Mutating a minibinder against the ribonuclease VapC

The surface that this binder covered on the bacterial ribonuclease VapC was mostly helical, with some strand and loop, and it mixed hydrophobic side chains with polar and positively charged ones.

The target had this sequence: MNMAAILDTSFLIATFNNKDKNHASVIKVARELNESLVLPISVLPEVCYLIASRMGHFYMRRFLTQLAASNTILEAITLTDLQRVAEILEEYADSQLDFVDATIVAIAERLNINKVLTLDRRDFSIIRPRHCSYFDILP

The 71-residue minibinder started as: SHNFTVESAGLSIFDILFQYIHGERTEATLKKHKAQLEEALAFLEEQPDTEEVKDHKKEGESILASVKKAL

Computed backbone of the complex, before any changes:
Amino acid sequence: MNMAAILDTSFLIATFNNKDKNHASVIKVARELNESLVLPISVLPEVCYLIASRMGHFYMRRFLTQLAASNTILEAITLTDLQRVAEILEEYADSQLDFVDATIVAIAERLNINKVLTLDRRDFSIIRPRHCSYFDILP
Amino acid sequence: SHNFTVESAGLSIFDILFQYIHGERTEATLKKHKAQLEEALAFLEEQPDTEEVKDHKKEGESILASVKKAL
């Protein structure tokens, strides 16, 4: 199986919006990746809301059209994942991880993915997942 | 023939960026991306150098460089 990386909201927004202050750094990482890209379904509502809010409804529709035509792996959240998410949120209650962040951790564990594409390095750098010592966080 | 407006050239560049990152990077797809970027950039070079045109050119040139390096 090819190595894979999980996309979070902040990384995907910065990729798509060339006005984002982090656009250049995210694109530099993204264009050098050879990994399959995994998008948790939980990330989609957040990305769509932010694209519509910051760029307009037309760009949200264009994003979805482009995503649907891509090779991105859209990963569902199972009831078993939700059980694991609840455990993660309890374990990291002091860090105030949100639901979407916890779904990324749960899916990464289930799929044995070590690489997380995020601008929220602080949030993910403290996590010690079950399947590896720590996440490889990019950029 | 070029059927671009500034808006559609910008959209073409954004679409190619997305597919370069999220799609397959084969010789065939990279060559297609290169040709499409060169067409959009050639059109933009002939336009008044507004902020919108500058932004699209910057993005298109950056992606074109990545595509060329990957080939």

Every structure here was predicted, and every verdict on binding was computed from those structures rather than measured. Each design was made from, and compared with, the best one so far, which we will call the parent sequence. All mutations were in the binder.

The sequence containing Arg25Asp and Asp55Ile was predicted to bind the target far more loosely. The binder's loop residue Arg25 had hydrogen-bonded to the backbone of target Ala30, Arg31 and Leu33, while Asp55, in its third helix, had formed a salt bridge with target Lys19. Neither replacement offered the same chemistry, but the variant could not be placed reliably, and the two effects could not be separated.

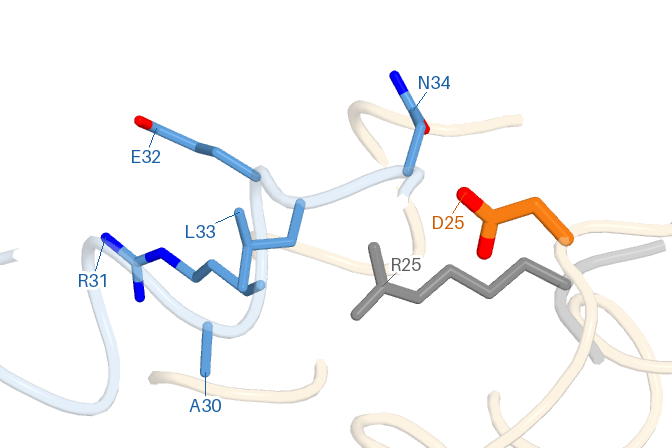
Arg25Asp is laid onto the earlier design's pose, with the old side chain gray, the new one orange, and target residues Ala30 to Asn34 blue. Only one of the repeated predictions is pictured each time, with dashes for its possible hydrogen bonds; only those that persist from model to model count as bonds in the text.

With Gln19Phe, in the first helix, the modelled association seemed to deteriorate. The glutamine had hydrogen-bonded to both the backbone and side chain of target Gln66 and rested against target Ser70. A phenyl ring cannot make those bonds, a plausible cause, although the variant's position was uncertain.

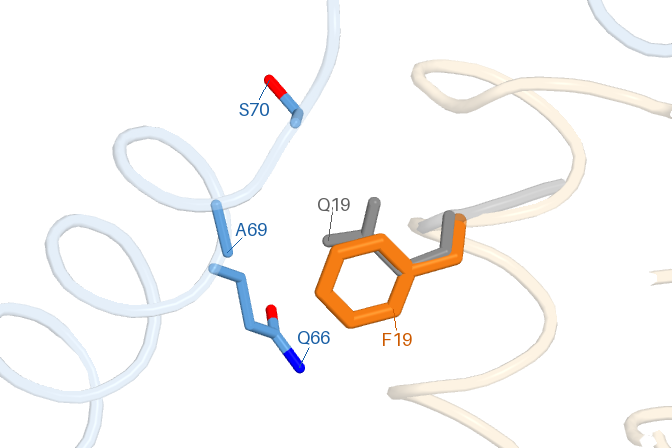
Gln19Phe is shown with target Gln66, Ala69 and Ser70.

By the model's reckoning, the Phe14Gln variant was a far stronger binder than the parent sequence. This first-helix phenylalanine had leaned on Asn18 in a target loop, whereas glutamine only grazed it. A polar side chain may have suited that polar neighbour better, but the contacts did not explain so large a gain. Phe14Gln was carried forward.

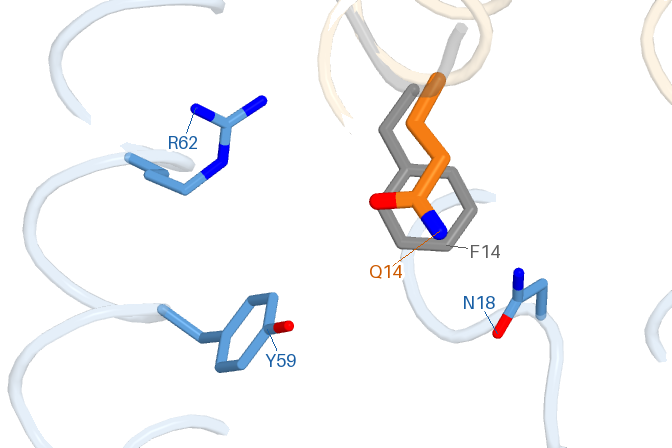
Phe14Gln is shown with target Asn18, Tyr59 and Arg62.

Leu17Phe with Glu59Asp probably impaired binding severely, according to the prediction. The binder's Leu17, in the first helix, had lain against target Ile27, and its Glu59, in the third, had hydrogen-bonded to target His23. A bulkier ring or a shorter acid might have spoiled the fit, but no dependable complex emerged to show how.

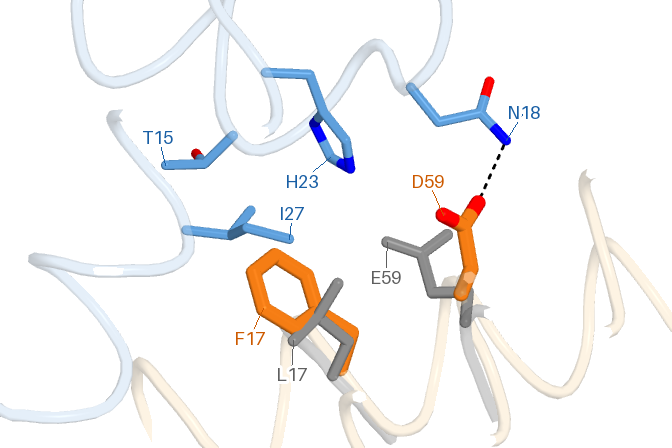
Leu17Phe and Glu59Asp appear with target Thr15, Asn18, His23 and Ile27.

The sequence containing Gly23Leu and Glu59Asp was computed to bind much more loosely. The aspartate kept the hydrogen bond to target His23. In the binder's loop, glycine had skimmed target Asn71, whereas leucine pressed on target Ser70, and binder Asp15 and Gln19 lost their contacts with target Gln66. The added bulk may have displaced the first helix, though neither mutation was tested alone.

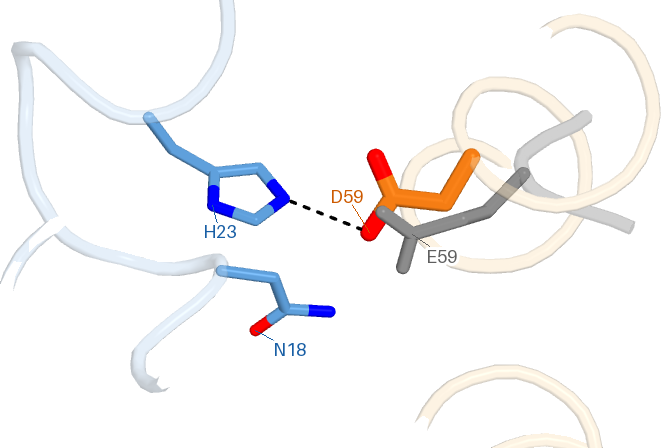
Glu59Asp appears with target Asn18 and His23.

With Glu24Pro, the predicted association seemed to hold. Proline lost this loop glutamate's hydrogen bond to target Asn71 but still lay against that residue, suggesting that the bond contributed little. The parent sequence stayed as it was.

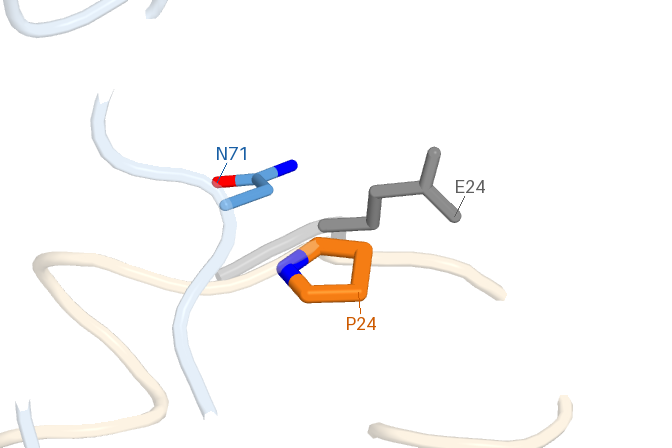
Glu24Pro is drawn beside target Asn71.

The model rated the variant with Leu11Phe and Gln19His a weaker binder than the parent sequence. In the first helix, phenylalanine kept leucine's packing against target Tyr59 and Arg62 and added target Phe58, but the backbone hydrogen bond to Arg62 disappeared. Histidine met target Ala69 instead of Ser70 and bonded to the side chain of target Gln66, but no longer to its backbone. Those losses may have outweighed the gains, which included a hydrogen bond from binder Asp15 to target Gln66.

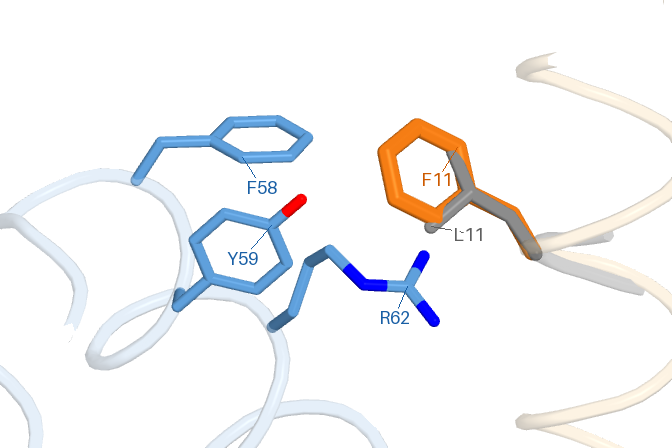
Leu11Phe is drawn with target Phe58, Tyr59 and Arg62.

Leu11His with Gln19Thr was expected to impair binding greatly. Histidine retained leucine's contacts, reached target Phe58 and hydrogen-bonded to target Tyr59. Threonine, shorter than glutamine, lost the bonds to target Gln66 and found no lasting partner. New contacts elsewhere did not rescue the design, so reach at binder position 19 may have mattered, although the polar histidine could also have carried a cost.

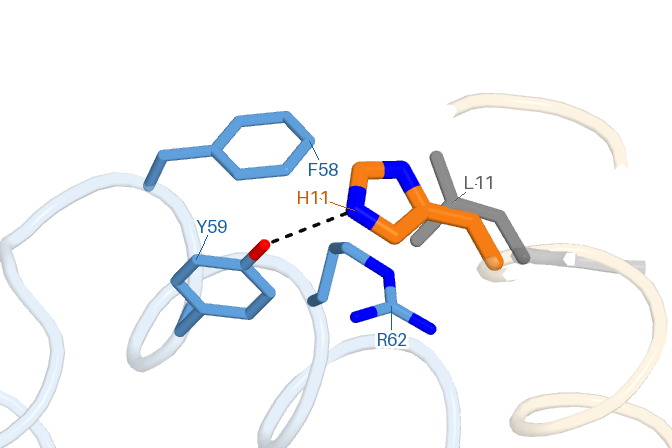
Leu11His is shown with target Phe58, Tyr59 and Arg62.

The sequence containing Phe18Gln and Ser62Thr bound far more loosely in the prediction. The first helix's Phe18 had nestled among target Phe16, Phe63, Gln66 and Leu67. Glutamine bonded to the backbone of target Thr15 but gave up Phe63 and Leu67, and binder Gln19 let go of target Gln66. In the third helix, threonine lost serine's hydrogen bond to target Arg31. Putting an amide in a hydrophobic patch was a likely cost, though not an isolated one.

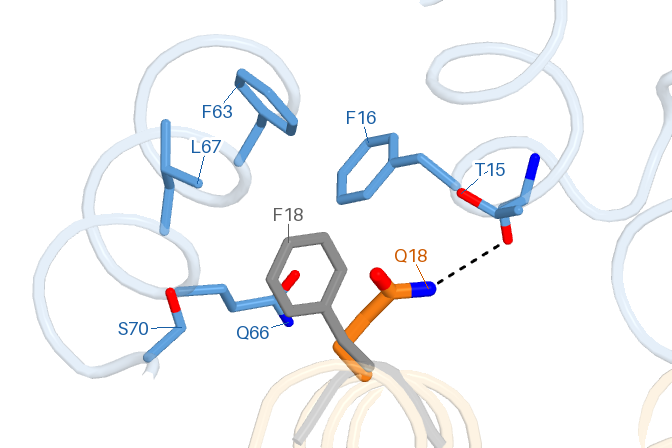
Phe18Gln appears with target Thr15, Phe16, Phe63, Gln66 and Leu67.

With Gln19Phe, now on the parent sequence carrying Gln14, the computed association seemed to deteriorate. The ring lay across target Gln66, Ala69 and Ser70 without glutamine's hydrogen bonds. Binder Asp15 and His22 gained bonds to target Gln66 and Thr72, respectively, but apparently neither these nor the broader packing could replace the amide.

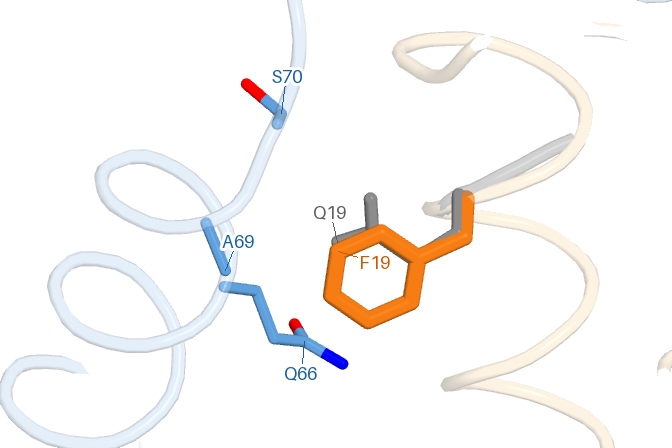
Gln19Phe is drawn with target Gln66, Ala69 and Ser70.

By the model's reckoning, the variant with Gln14Gly and His22Arg was a much weaker binder than the parent sequence. Binder Gln14 had scarcely met target Asn18, while His22, ending the first helix, had touched target Leu37 and bonded backbone to backbone with target Asn71. The variant had no trustworthy placement. Glycine might have loosened the helix, or arginine's charge might have suited a hydrophobic neighbour poorly.

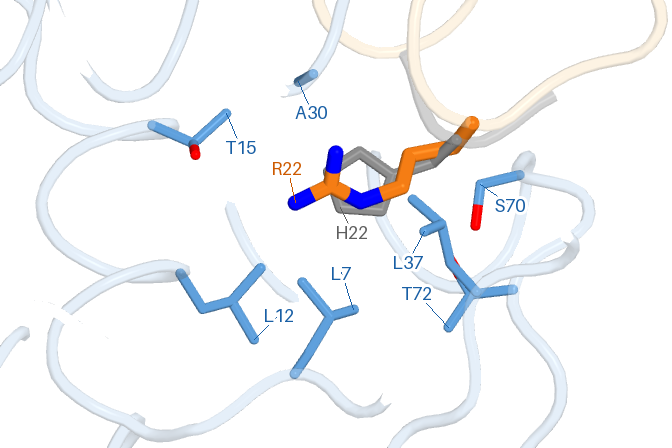
His22Arg is shown with target residues including Leu7, Leu12, Thr15 and Leu37.

Gln14Ser probably made no real difference to predicted binding. Serine, like glutamine, only brushed target Asn18, and binder Glu59 gained packing against target His23. Either polar side chain seemed acceptable here, and the parent sequence kept Gln14.

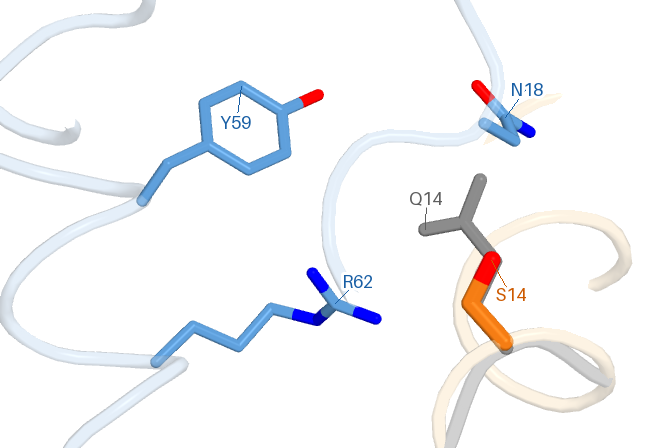
Gln14Ser appears with target Asn18, Tyr59 and Arg62.

The sequence containing Phe18His and Ile21Leu was predicted to bind far more loosely. Binder Phe18 had occupied the patch around target Phe16, Phe63 and Leu67, and Ile21, a turn further along the helix, had rested on target Ala30. Histidine's smaller, more polar ring may have served that patch badly, but the new contacts could not be established, and leucine's different shape may also have mattered.

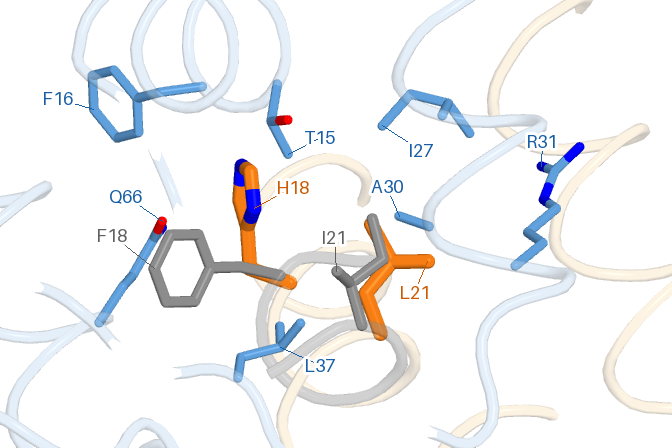
Phe18His and Ile21Leu are drawn with target residues including Phe16, Ala30, Arg31 and Gln66.

With Glu59Leu, the modelled association seemed to weaken. Glutamate's hydrogen bond to target His23 gave way to glancing contact with target His23 and Ile27. Leucine apparently offered too little packing to repay the lost polar interaction.

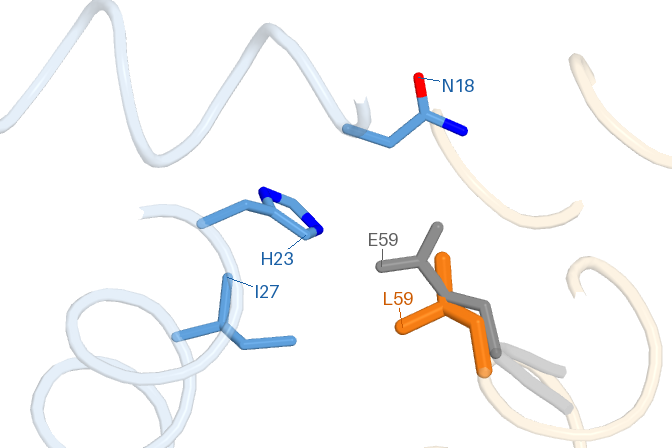
Glu59Leu is shown with target Asn18, His23 and Ile27.

The model judged the Arg25Glu variant a far weaker binder than the parent sequence. Arginine had hydrogen-bonded to the backbone of target Ala30 and Leu33, where a helix ran into a loop, whereas glutamate made no stable contact. Backbone carbonyls at a helix end generally welcome a positive donor and repel an acid, which would also fit the earlier design containing Arg25Asp. Contacts gained elsewhere did not compensate.

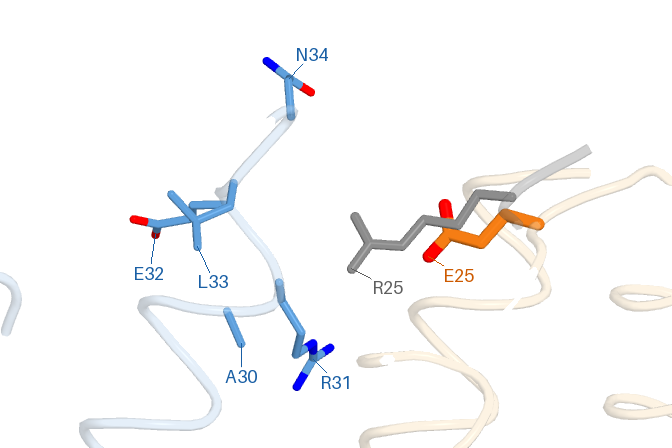
Arg25Glu appears with target residues Ala30 to Asn34.

Glu59Tyr probably impaired binding, going by the prediction. Tyrosine lay against target His23 but did not reproduce glutamate's hydrogen bond. Together with the leucine result, this suggested that the position was better served by an acidic acceptor than by bulk.

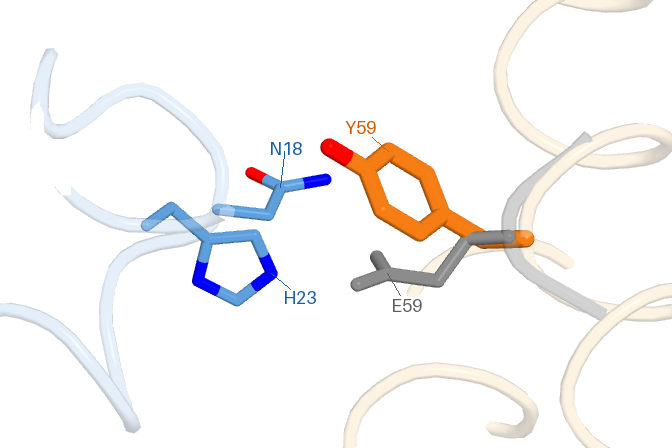
Glu59Tyr is drawn with target Asn18 and His23.

The sequence containing Leu17Asn and His22Phe was computed to bind the target more tightly. Asparagine traded leucine's contact with target Ile27 for a hydrogen bond to target Arg31, which also gained a salt bridge from binder Glu59 and packing from binder Ile21. Phenylalanine kept histidine's contacts with target Leu37 and Asn71 and extended to target Leu7, Leu12 and Thr15, although binder Glu24 stopped resting on Asn71. A nonpolar ring among leucines and polar partners around an arginine were both plausible benefits, but their shares were unknown. Both mutations entered the parent sequence.

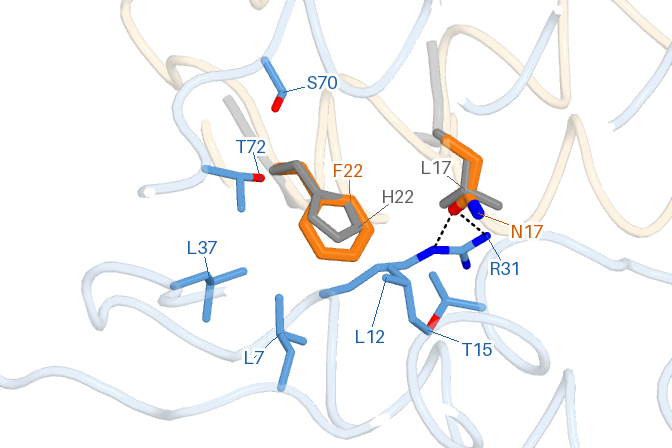
His22Phe and Leu17Asn are shown with target residues including Leu7, Leu12, Thr15, Arg31 and Leu37.

With Leu11Phe alone, the predicted association seemed to hold. Both side chains lay against target Phe58, Tyr59 and Arg62, so the ring reached nothing new, and leucine was retained. This hinted that Gln19His had been the costly half of the earlier pair, although the parent sequence had since changed.

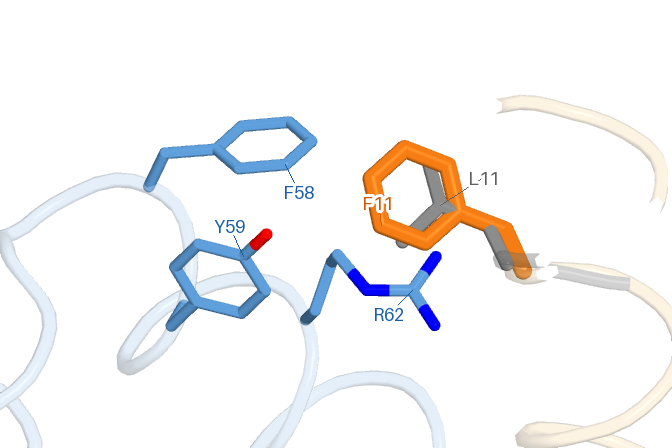
Leu11Phe appears with target Phe58, Tyr59 and Arg62.

By the model's reckoning, the variant with Phe18Val and Gly23Leu was a much weaker binder than the parent sequence. Valine still met target Phe16 and Gln66 but fell short of Phe63 and Leu67. Leucine pressed on target Ser70, which glycine had only skimmed, and binder Gln19 lost its bonds to target Gln66. An underfilled patch, a crowded loop or both could have been responsible.

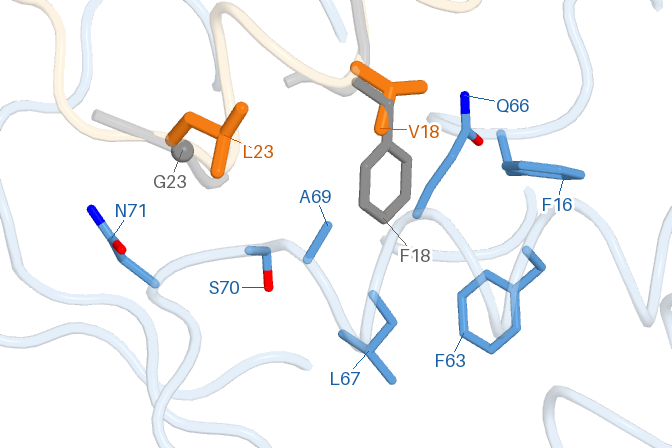
Phe18Val and Gly23Leu are drawn with target residues including Phe16, Phe63, Gln66, Leu67 and Ser70.

The best design overall thus carried Phe14Gln, Leu17Asn and His22Phe. It was predicted to bind far better than the starting design, and its interface was modelled with confidence.

Its sequence was: SHNFTVESAGLSIQDINFQYIFGERTEATLKKHKAQLEEALAFLEEQPDTEEVKDHKKEGESILASVKKAL

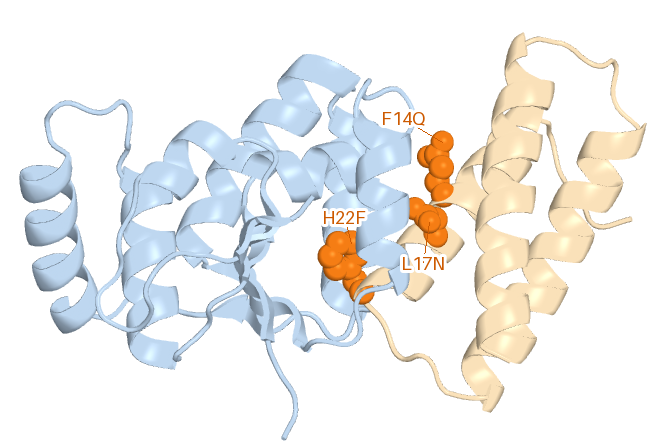
The whole final complex shows the target in pale blue and the binder in pale orange, with side chains that differ from the start as orange spheres.

So what did this target want from a binder? The predictions favored a first helix with hydrophobic side chains at particular places: leucine or phenylalanine at position 11 against target Phe58 and Tyr59, and phenylalanine at 18 against target Phe16, Phe63 and Leu67. They also favored phenylalanine at 22, among target Leu7, Leu12 and Leu37, in combination with asparagine at 17, facing target Arg31. At binder position 14, by contrast, they preferred glutamine or serine to phenylalanine.

Around that packing, the predictions favored long polar side chains: binder Gln19 bonding to target Gln66, binder Arg25 reaching the target backbone at Leu33, and binder Glu59 engaging target His23 and Arg31. Binder Asp15 formed a salt bridge with target Arg62, but was never mutated. The changes they most clearly disfavored in the binder were an acid at 25, phenylalanine at 19, and leucine or tyrosine at 59. On the less direct evidence of paired mutations, they also argued against a smaller or more polar residue at 18, and against leucine in place of the loop's Gly23.